# Side-chain replacements in a minibinder against tRNA 2-thiouridine synthesizing protein D

The target was tRNA 2-thiouridine synthesizing protein D from Permianibacter.

Target sequence: MSNFSLYLTTNPFNGQGHLTALKFAQAAIESDHRIAQVFFSGDAVLVGHAANDPASDEPNPQALWQQLASTQQCELLLCSSACQKRGLSAEGERGNVAEKFSVAGLGSLIETALQTDRLIQFPG

Starting binder sequence: ASSFSKSTIKKYIKMFKKKADGMSGSQRAMVKKMLEEAEEELEEEDEEDIEEILTKLLTAMIILQA

Co-folded model of the target and the binder:
């Protein structure tokens, strides 16, 4: 059994970075491993935008991450500075971060990654 | 969300420099250079540099795992 931290930096709606990470996470869980956190920085924080509404015939990375977090004790963390630059906030009446996602700083990624067995980057 | 204090960042820089001593020459030099740059930026005490410092620590951590 291994415990992983996943680190994503690419746009959830272009390329395969999020889908590849999701396939890895699902395979790891099926092999009796754990995902402690998935940390999103850069354009990857867009996966946590509550207003995301991709077409019904397209993959929905947000929904897939939410499903994983609902069935596992896995944190979905959006980099605070990347959120600030892109107008994402969990605070106030007009918070626009989707369910199951939380805003955190890179310090949280580093601290949790020091306690997990592997930190794996998915650059896209 | 917890923020890293300056002392905590210094602790991690020291720890990662020690781990780098066990690497090959070229990888060791690359990781040590990144950590020295992070340490210099930390001494400037500029709040806007904290994220850049943490990004260098993250990159060093990824290299140290390889």
């Amino acid at each position: 059994m291994s415990n992983f931290s996943l680190y994503l930096t690419t746009n959830p709606f272009n390329g395969q970075g999020h889908l590849t990470a999701l396939k890895f996470a699902q395979a790891a869980i099926e092999s009796d491993h754990r995902i402690a956190q998935v940390f999103f920085s850069g354009d990857a924080v867009l996966v946590g935008h509550a207003a995301n509404d991709p077409a019904s015939d397209e993959p929905n990375p947000q929904a897939l991450w939410q499903q994983l977090a609902s069935t596992q004790q896995c944190e979905l963390l959006l980099c605070s500075s990347a959120c600030q630059k892109r107008g994402l906030s969990a605070e106030g009446e007009r918070g626009n971060v989707a369910e199951k996602f939380s805003v955190a700083g890179l310090g949280s990624l580093i601290e949790t990654a020091l306690q997990t067995d592997r930190l794996i980057q998915f650059p896209g | 969300a917890s923020s890293f204090s300056k002392s905590t960042i210094k602790k991690y820089i020291k720890m990662f420099k020690k781990k780098a001593d066990g690497m090959s020459g070229s990888q060791r030099a690359m990781v040590k250079k990144m950590l020295e740059e992070a340490e210099e930026e930390l001494e400037e005490e500029d709040e806007e540099d904290i994220e850049e410092i943490l990004t260098k620590l993250l990159t060093a951590m990824i290299i140290l795992q390889a």

All structures and outcomes were computed, and none was confirmed by experiment.

## M15→Q

The first candidate replaced M15, which lay in the binder's first helix and grazed target L114. Predicted affinity was essentially unchanged. Glutamine made no persistent contact, suggesting that the methionine had contributed little. The starting design remained the running best.

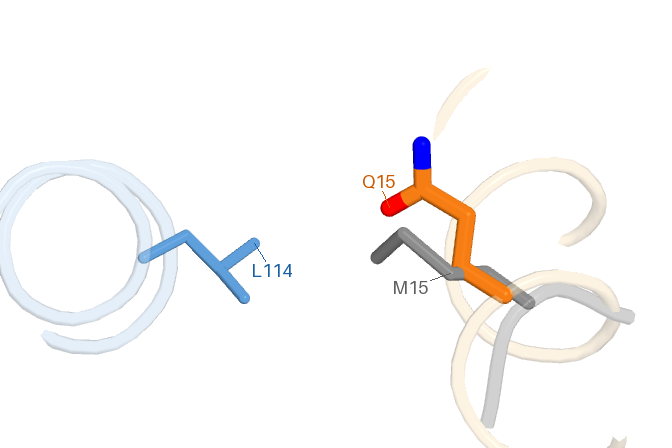
M15→Q beside target L114, with the old side chain in gray, the new one in orange and target residues in blue. Throughout, dashed lines are the polar contacts of just the one model drawn; the discussion ignores those that don't recur across predictions.

## T55→I

In the binder's third helix, T55 made marginal contact with target L106. The T55→I candidate ranked level with the running best. Isoleucine did pack against L106, but the added hydrophobic contact brought no evident benefit and was not retained.

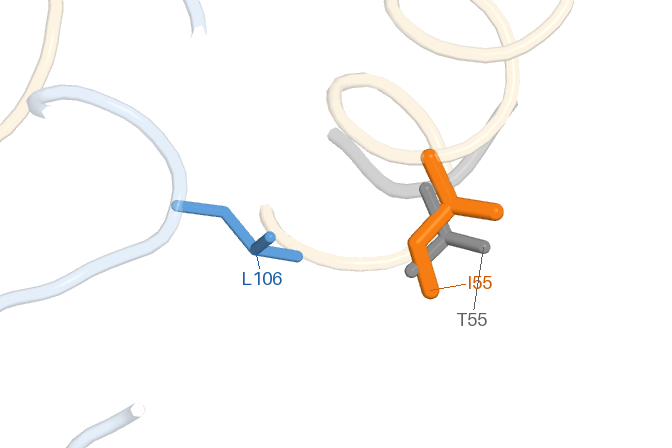
T55→I with target L106.

## F4→Q

F4, in the binder's N-terminal loop, rested against target G107 and E111. Replacing it with glutamine left predicted affinity about the same, and F4 stayed. Q4 still touched G107 and hydrogen-bonded to E111, so an aromatic ring appeared dispensable here.

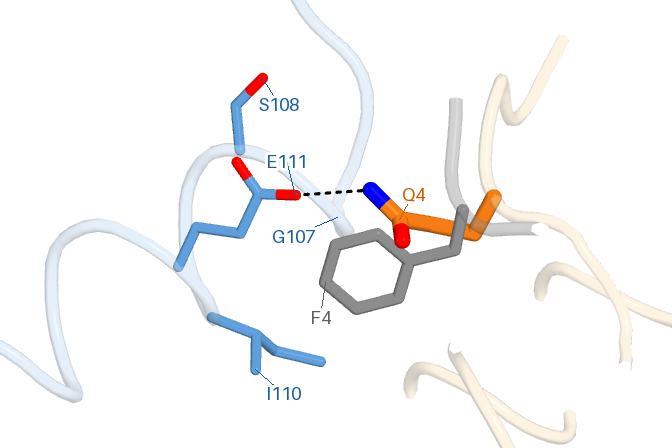
F4→Q with target G107, S108, I110 and E111.

## S2→T

S2, in the same loop, had no lasting contact with the target. With threonine in its place, the candidate performed comparably in silico and was set aside. T2 hydrogen-bonded to target E111, while binder I62 lost contact with target Q121; the two changes may have offset each other.

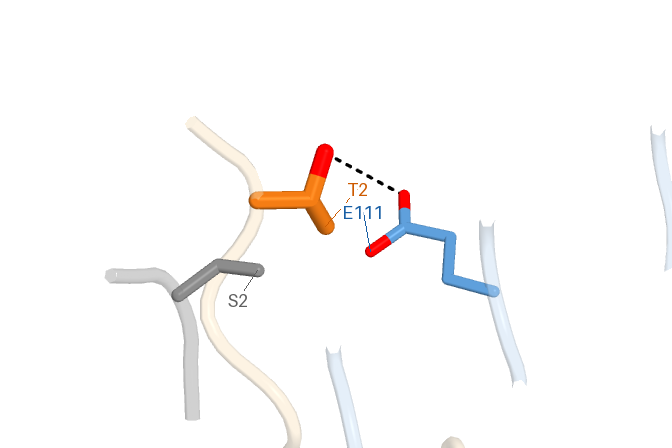
S2→T near target E111, with the old binder superposed on the new pose.

## F4→Y and Q65→E

This candidate paired a replacement of F4, the loop contact with target G107 and E111, with one at the end of the third helix, where Q65 lay against target L119 and hydrogen-bonded to its backbone. It ranked lower and was rejected. No reliable pose emerged. A negative charge beside L119 may have been unfavorable, although the tyrosine's effect could not be separated.

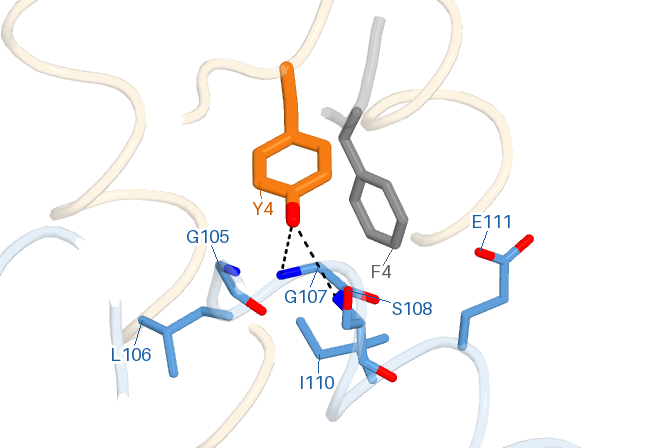
F4→Y with target residues including L106, G107, I110 and E111.

## F16→M, M23→L and I62→L

Binder F16, in the first helix, packed against target L114, and loop residue M23 made no persistent contact. I62, in the third helix, met target strand residues L119 and Q121. Replacing all three increased predicted affinity, establishing a new running best.

M16 only brushed L114, L23 remained uninvolved, and L62 kept the isoleucine's partners. Binder K19 now reached L114, and the side-chain hydrogen bonding of Q65 moved from the backbone of target L119 to that of A113 and T116. The helices may have settled more favorably, but no single replacement could be credited.

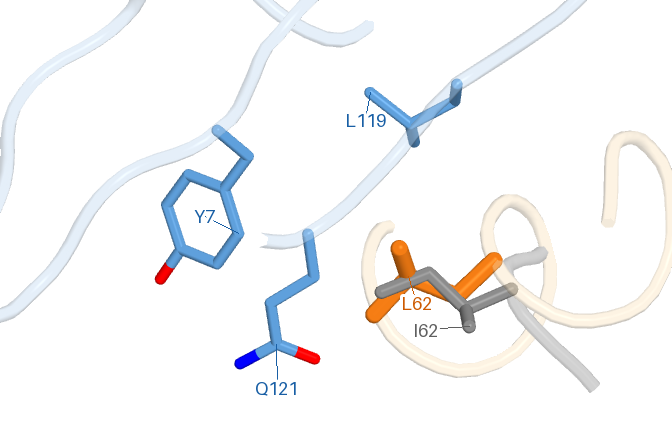
I62→L with target Y7, L119 and Q121.

## F4→D

In the running best, binder F4 lay against target G107 and S108. The F4→D candidate outperformed that design in silico and took its place. Aspartate formed no stable target contact, so the contacts did not explain the gain, though they again suggested that the ring was unnecessary.

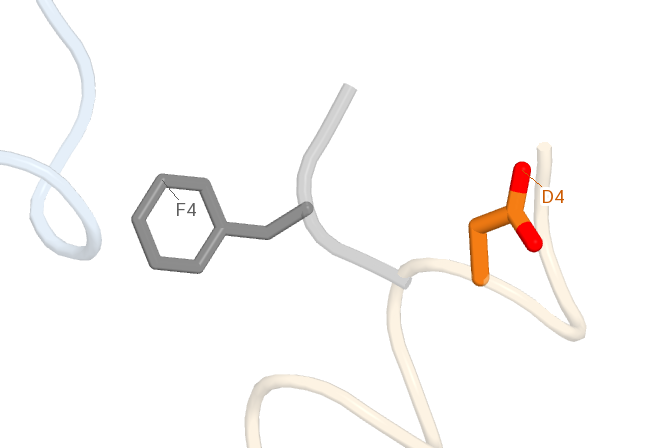
F4→D, with the old binder superposed on the new pose and no target residue near enough to be drawn.

## M15→F, L58→A and Q65→D

Binder M15 now packed against target L114, and L58, in the third helix, against Y7 and L109. Q65 touched target R118 and L119 and hydrogen-bonded to the backbones of A113, T116 and L119. Predicted affinity decreased sharply when all three were replaced, and the candidate was discarded.

Its placement on the target was uncertain. Alanine probably left a cavity at position 58, while aspartate would have put a negative charge near backbone carbonyls; a contribution from F15 could not be excluded.

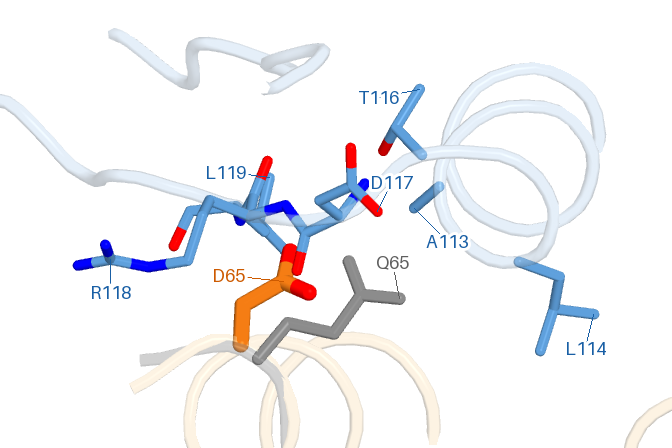
Q65→D with target residues including A113, T116, R118 and L119, the variant being superposed on the earlier design's pose.

## E51→Q and L58→Y

Both replacements fell in the binder's third helix, where E51 hydrogen-bonded to target S81 and L58 contacted Y7 and L109. The candidate ranked far lower and was not kept.

The binder adopted a different pose: Q51 hydrogen-bonded to target Q121, while Y58 packed against A113 and L119 and bonded to the A113 backbone. Tyrosine may have been too large for the leucine's site, although losing the glutamate could also have mattered.

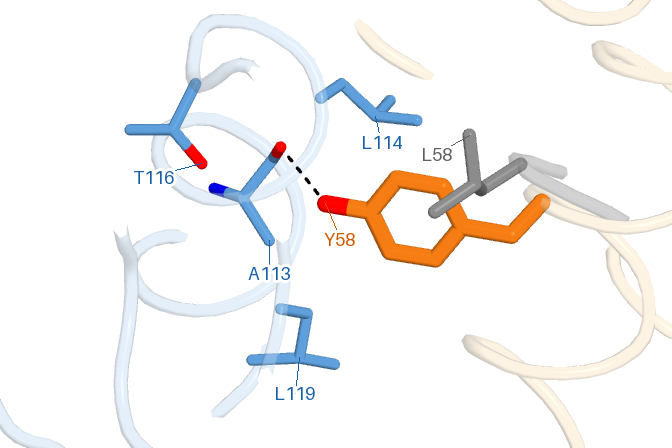
L58→Y with target A113, L114, T116 and L119, the old binder being superposed on the new pose.

## M15→Q and Q65→L

Binder M15 contacted target L114, while Q65 combined packing against R118 and L119 with side-chain hydrogen bonds to the A113 and T116 backbones. Together, the replacements were expected to enhance affinity, and the candidate became the running best.

Q15 stayed against L114. L65 packed against target A113, R118 and L119, preserving the main-chain hydrogen bond with L119. Because M15→Q alone had been neutral, albeit in an earlier background, leucine was the likelier contributor, perhaps by covering nonpolar surface at a lower desolvation cost.

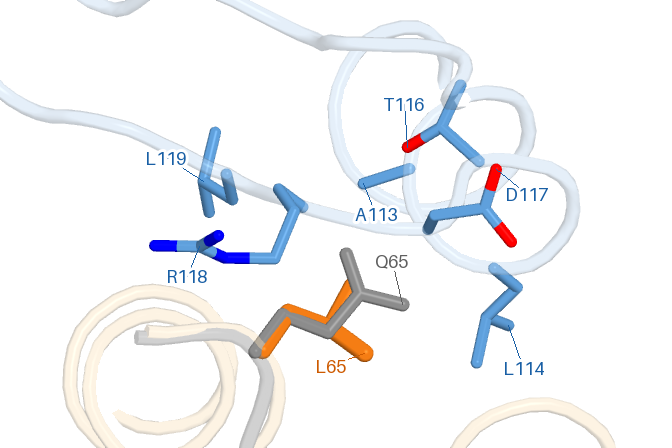
Q65→L with target residues including A113, T116, R118 and L119.

## Y12→H and M61→H

Y12, in the binder's first helix, lay across target I110, E111 and L114, hydrogen-bonding to E111 and the G107 backbone. M61, in the third helix, touched target I110, A113, L114 and L119. With histidine at both positions, the candidate underperformed severely in silico and was dropped. No dependable pose was obtained, plausibly because polar imidazole rings suited this largely hydrophobic surface poorly.

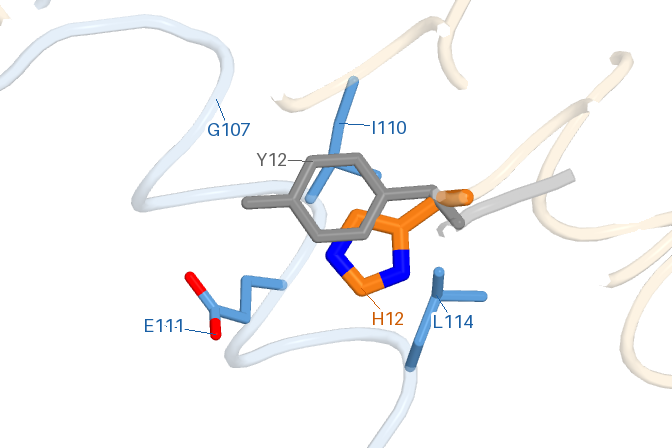
Y12→H with target G107, I110, E111 and L114.

## Q15→N, M16→L and K19→R

These first-helix residues surrounded target L114, with Q15 and K19 packing against it and M16 grazing it. Their joint replacement lowered predicted affinity, so the running best stood.

N15 scarcely reached L114, L16 packed against it, and R19 hydrogen-bonded to its backbone. Elsewhere, binder Y12 lost its hydrogen bond to target G107, L54 its contact with G107, and M61 its contact with L119. These losses may have outweighed the local gains.

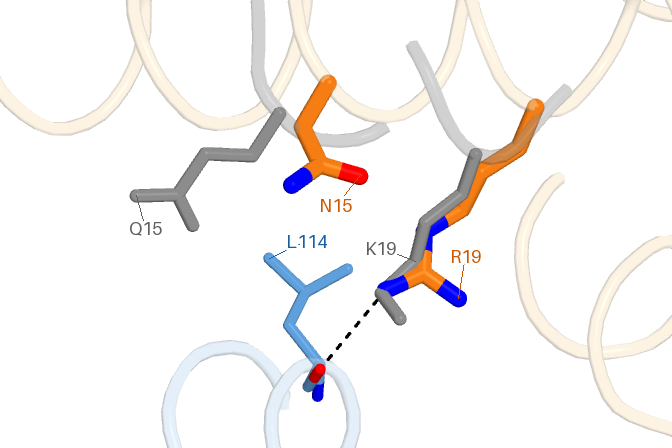
K19→R and Q15→N with target L114.

## E51→Q, L54→Q, L58→E and L65→K

Along the binder's third helix, E51 bonded to target S81, L54 contacted L106, G107 and I110, L58 met Y7 and L109, and L65 covered A113, R118 and L119. The combined replacements ranked far below the running best and were abandoned. The complex could not be modelled with confidence. Exchanging the leucines for polar or charged residues probably dismantled the helix's hydrophobic binding face.

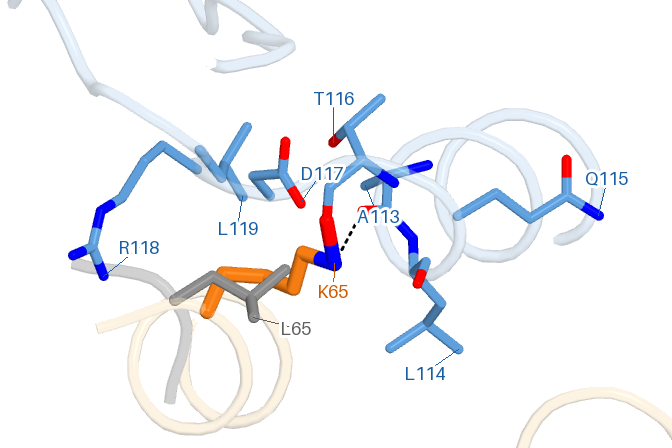
L65→K with target residues including A113, R118 and L119.

## S3→P

Binder loop residue S3 had no regular partner on the target. Proline produced no appreciable change in rank and was not adopted. P3 touched target G107, but binder Y12 lost its hydrogen bonds to G107 and E111, possibly cancelling any benefit.

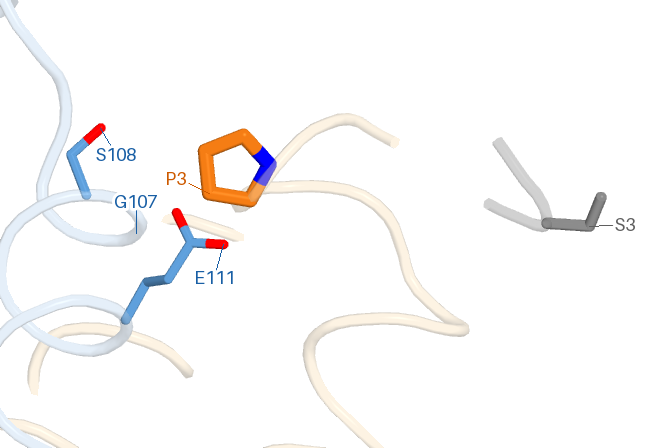
S3→P with target G107, S108 and E111, the old binder being superposed on the new pose.

## Y12→L, I50→Y, T55→E and L58→V

Binder Y12 bonded to target G107 and E111 and lay against I110 and L114. In the third helix, I50 made no stable contact, T55 grazed target L106, and L58 met Y7 and L109. This candidate ranked higher, and all four replacements were carried forward.

L12 packed against target G107, I110 and E111 without the tyrosine's hydrogen bonds, and V58 added I110 to the leucine's partners. Y50 and E55 remained peripheral. Binder M16 gained packing against L114 as K19 lost it, and L54 relinquished G107 and I110. Smaller aliphatic residues may have fitted better around I110, though their individual effects were unresolved.

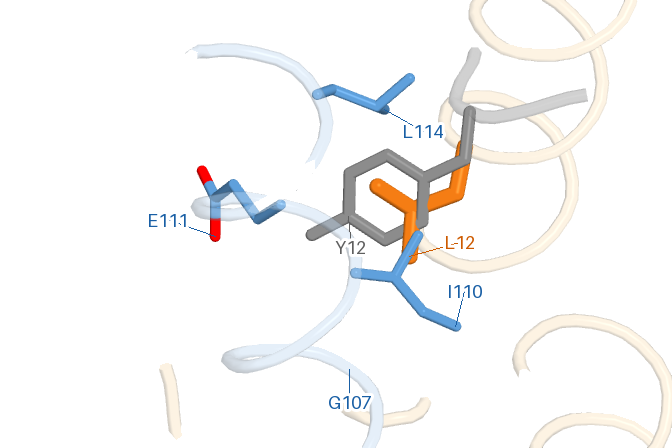
Y12→L with target G107, I110, E111 and L114.

## S3→P and M61→L

Binder S3 still lacked a steady contact, whereas M61 packed against target I110, A113 and L114. Predicted affinity held roughly constant after both replacements, and neither was kept. P3 stayed clear of the target, and L61 exchanged A113 for L119, suggesting that either hydrophobic side chain could serve at position 61.

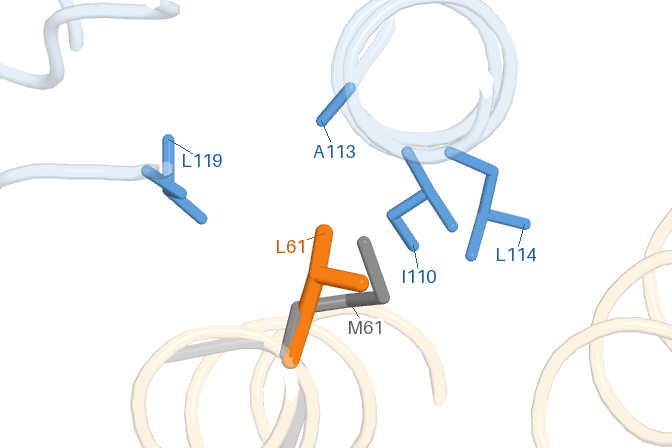
M61→L with target I110, A113, L114 and L119.

## Q15→L, M16→L, L54→F and L65→F

Binder Q15 and M16 contacted target L114, L54 touched L106, and L65 covered A113, R118 and L119. The four replacements were expected to reduce affinity greatly, and the candidate was rejected.

Both new leucines retained L114, F54 additionally reached target G107, and F65 reached L114 but lost the main-chain bond to L119. Binder M61 lost A113 and L114. Despite a new salt bridge between binder K11 and target E111, and added packing by E51 and V58, the bulky rings may have disturbed the third helix's fit.

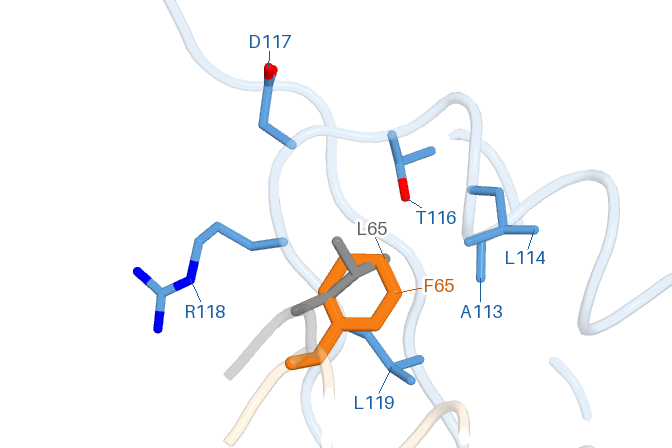
L65→F with target residues including A113, L114, R118 and L119.

## D4→L, L12→A, L62→A and L65→E

Binder D4 brushed target G107, and L12 contacted G107, I110 and E111. L62 met target L119 and Q121, while L65 lay against A113, R118 and L119. Replacing them caused a steep fall in predicted affinity, leaving the running best unchanged. No credible pose was found. The alanines probably removed useful packing, and an acidic residue at position 65 again accompanied a loss.

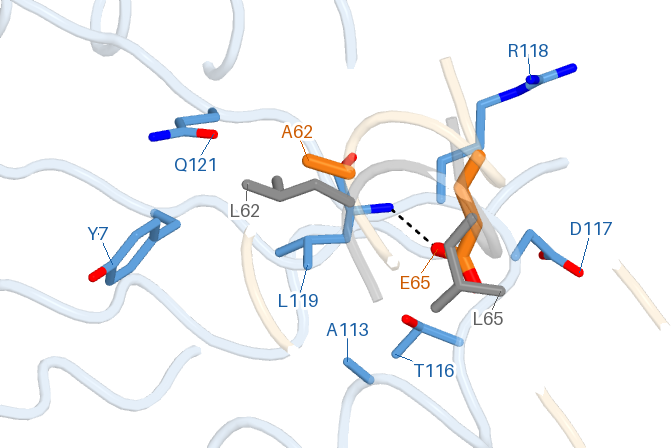
L65→E and L62→A with target residues including Y7, A113, R118, L119 and Q121.

## L12→Y, L54→D and L57→M

Binder L12 packed against target G107, I110 and E111; in the third helix, L54 touched L106 and L57 touched I110. The candidate underperformed by a wide margin in silico and was not retained.

The pose shifted. Y12 contacted target G107 and I110, M57 moved to L106, and D54 lay against L106 while hydrogen-bonding to S81. Binder E51 traded S81 for A82 and a salt bridge with K85, and K19 took over L114 from Q15 and M16. Since tyrosine had been tolerated earlier, a charge beside hydrophobic L106 was the more plausible cause.

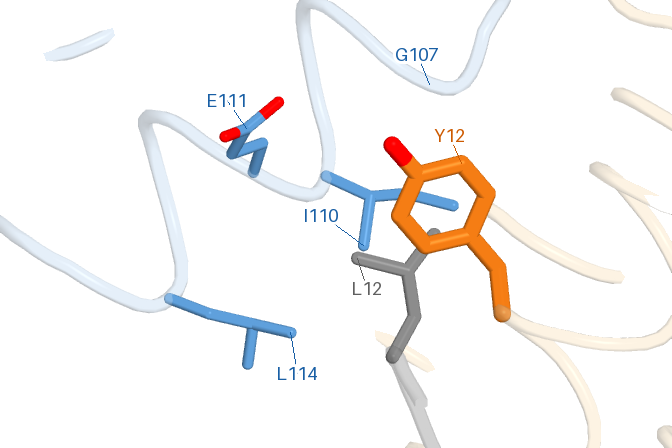
L12→Y with target G107, I110, E111 and L114.

## The final design and the target's preferences

The best design overall arose from Y12→L, I50→Y, T55→E and L58→V, and inherited F4→D, M15→Q, F16→M, M23→L, I62→L and Q65→L. It ranked far above the starting binder, with a confidently predicted interface.

Final binder sequence: ASSDSKSTIKKLIKQMKKKADGLSGSQRAMVKKMLEEAEEELEEEDEEDYEEILEKLVTAMLILLA

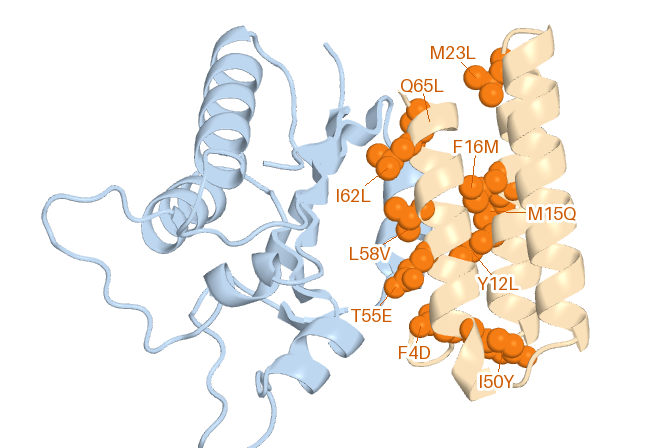
The final complex, with the target in pale blue, the binder in pale orange and side chains differing from the start as orange spheres.

The predictions favored moderately sized hydrophobic side chains along the binder's third helix: L54 against target L106, L57 against I110, valine or leucine at 58 against Y7 and L109, methionine or leucine at 61 against I110 and L114, L62 against L119 and Q121, and L65 against A113, R118 and L119. Hydrogen bonds flanked this strip, from binder E51 to target S81 and from the main chain of L65 and A66 to L119 and R118, respectively. From the first helix, L12 covered target G107, I110 and E111, while Q15 and M16 met L114. At loop position 4, aspartate was preferred to phenylalanine without making a firm contact.

The predictions disfavored candidates with charges at binder positions 54, 58 or 65, aromatic rings at those same positions, histidines at 12 and 61, or alanines at 12, 58 or 62. Those replacements were all tested in combination, so their individual costs remained uncertain. Extra peripheral contacts alone brought little predicted benefit; the modelled target chiefly favored a closely fitting aliphatic surface.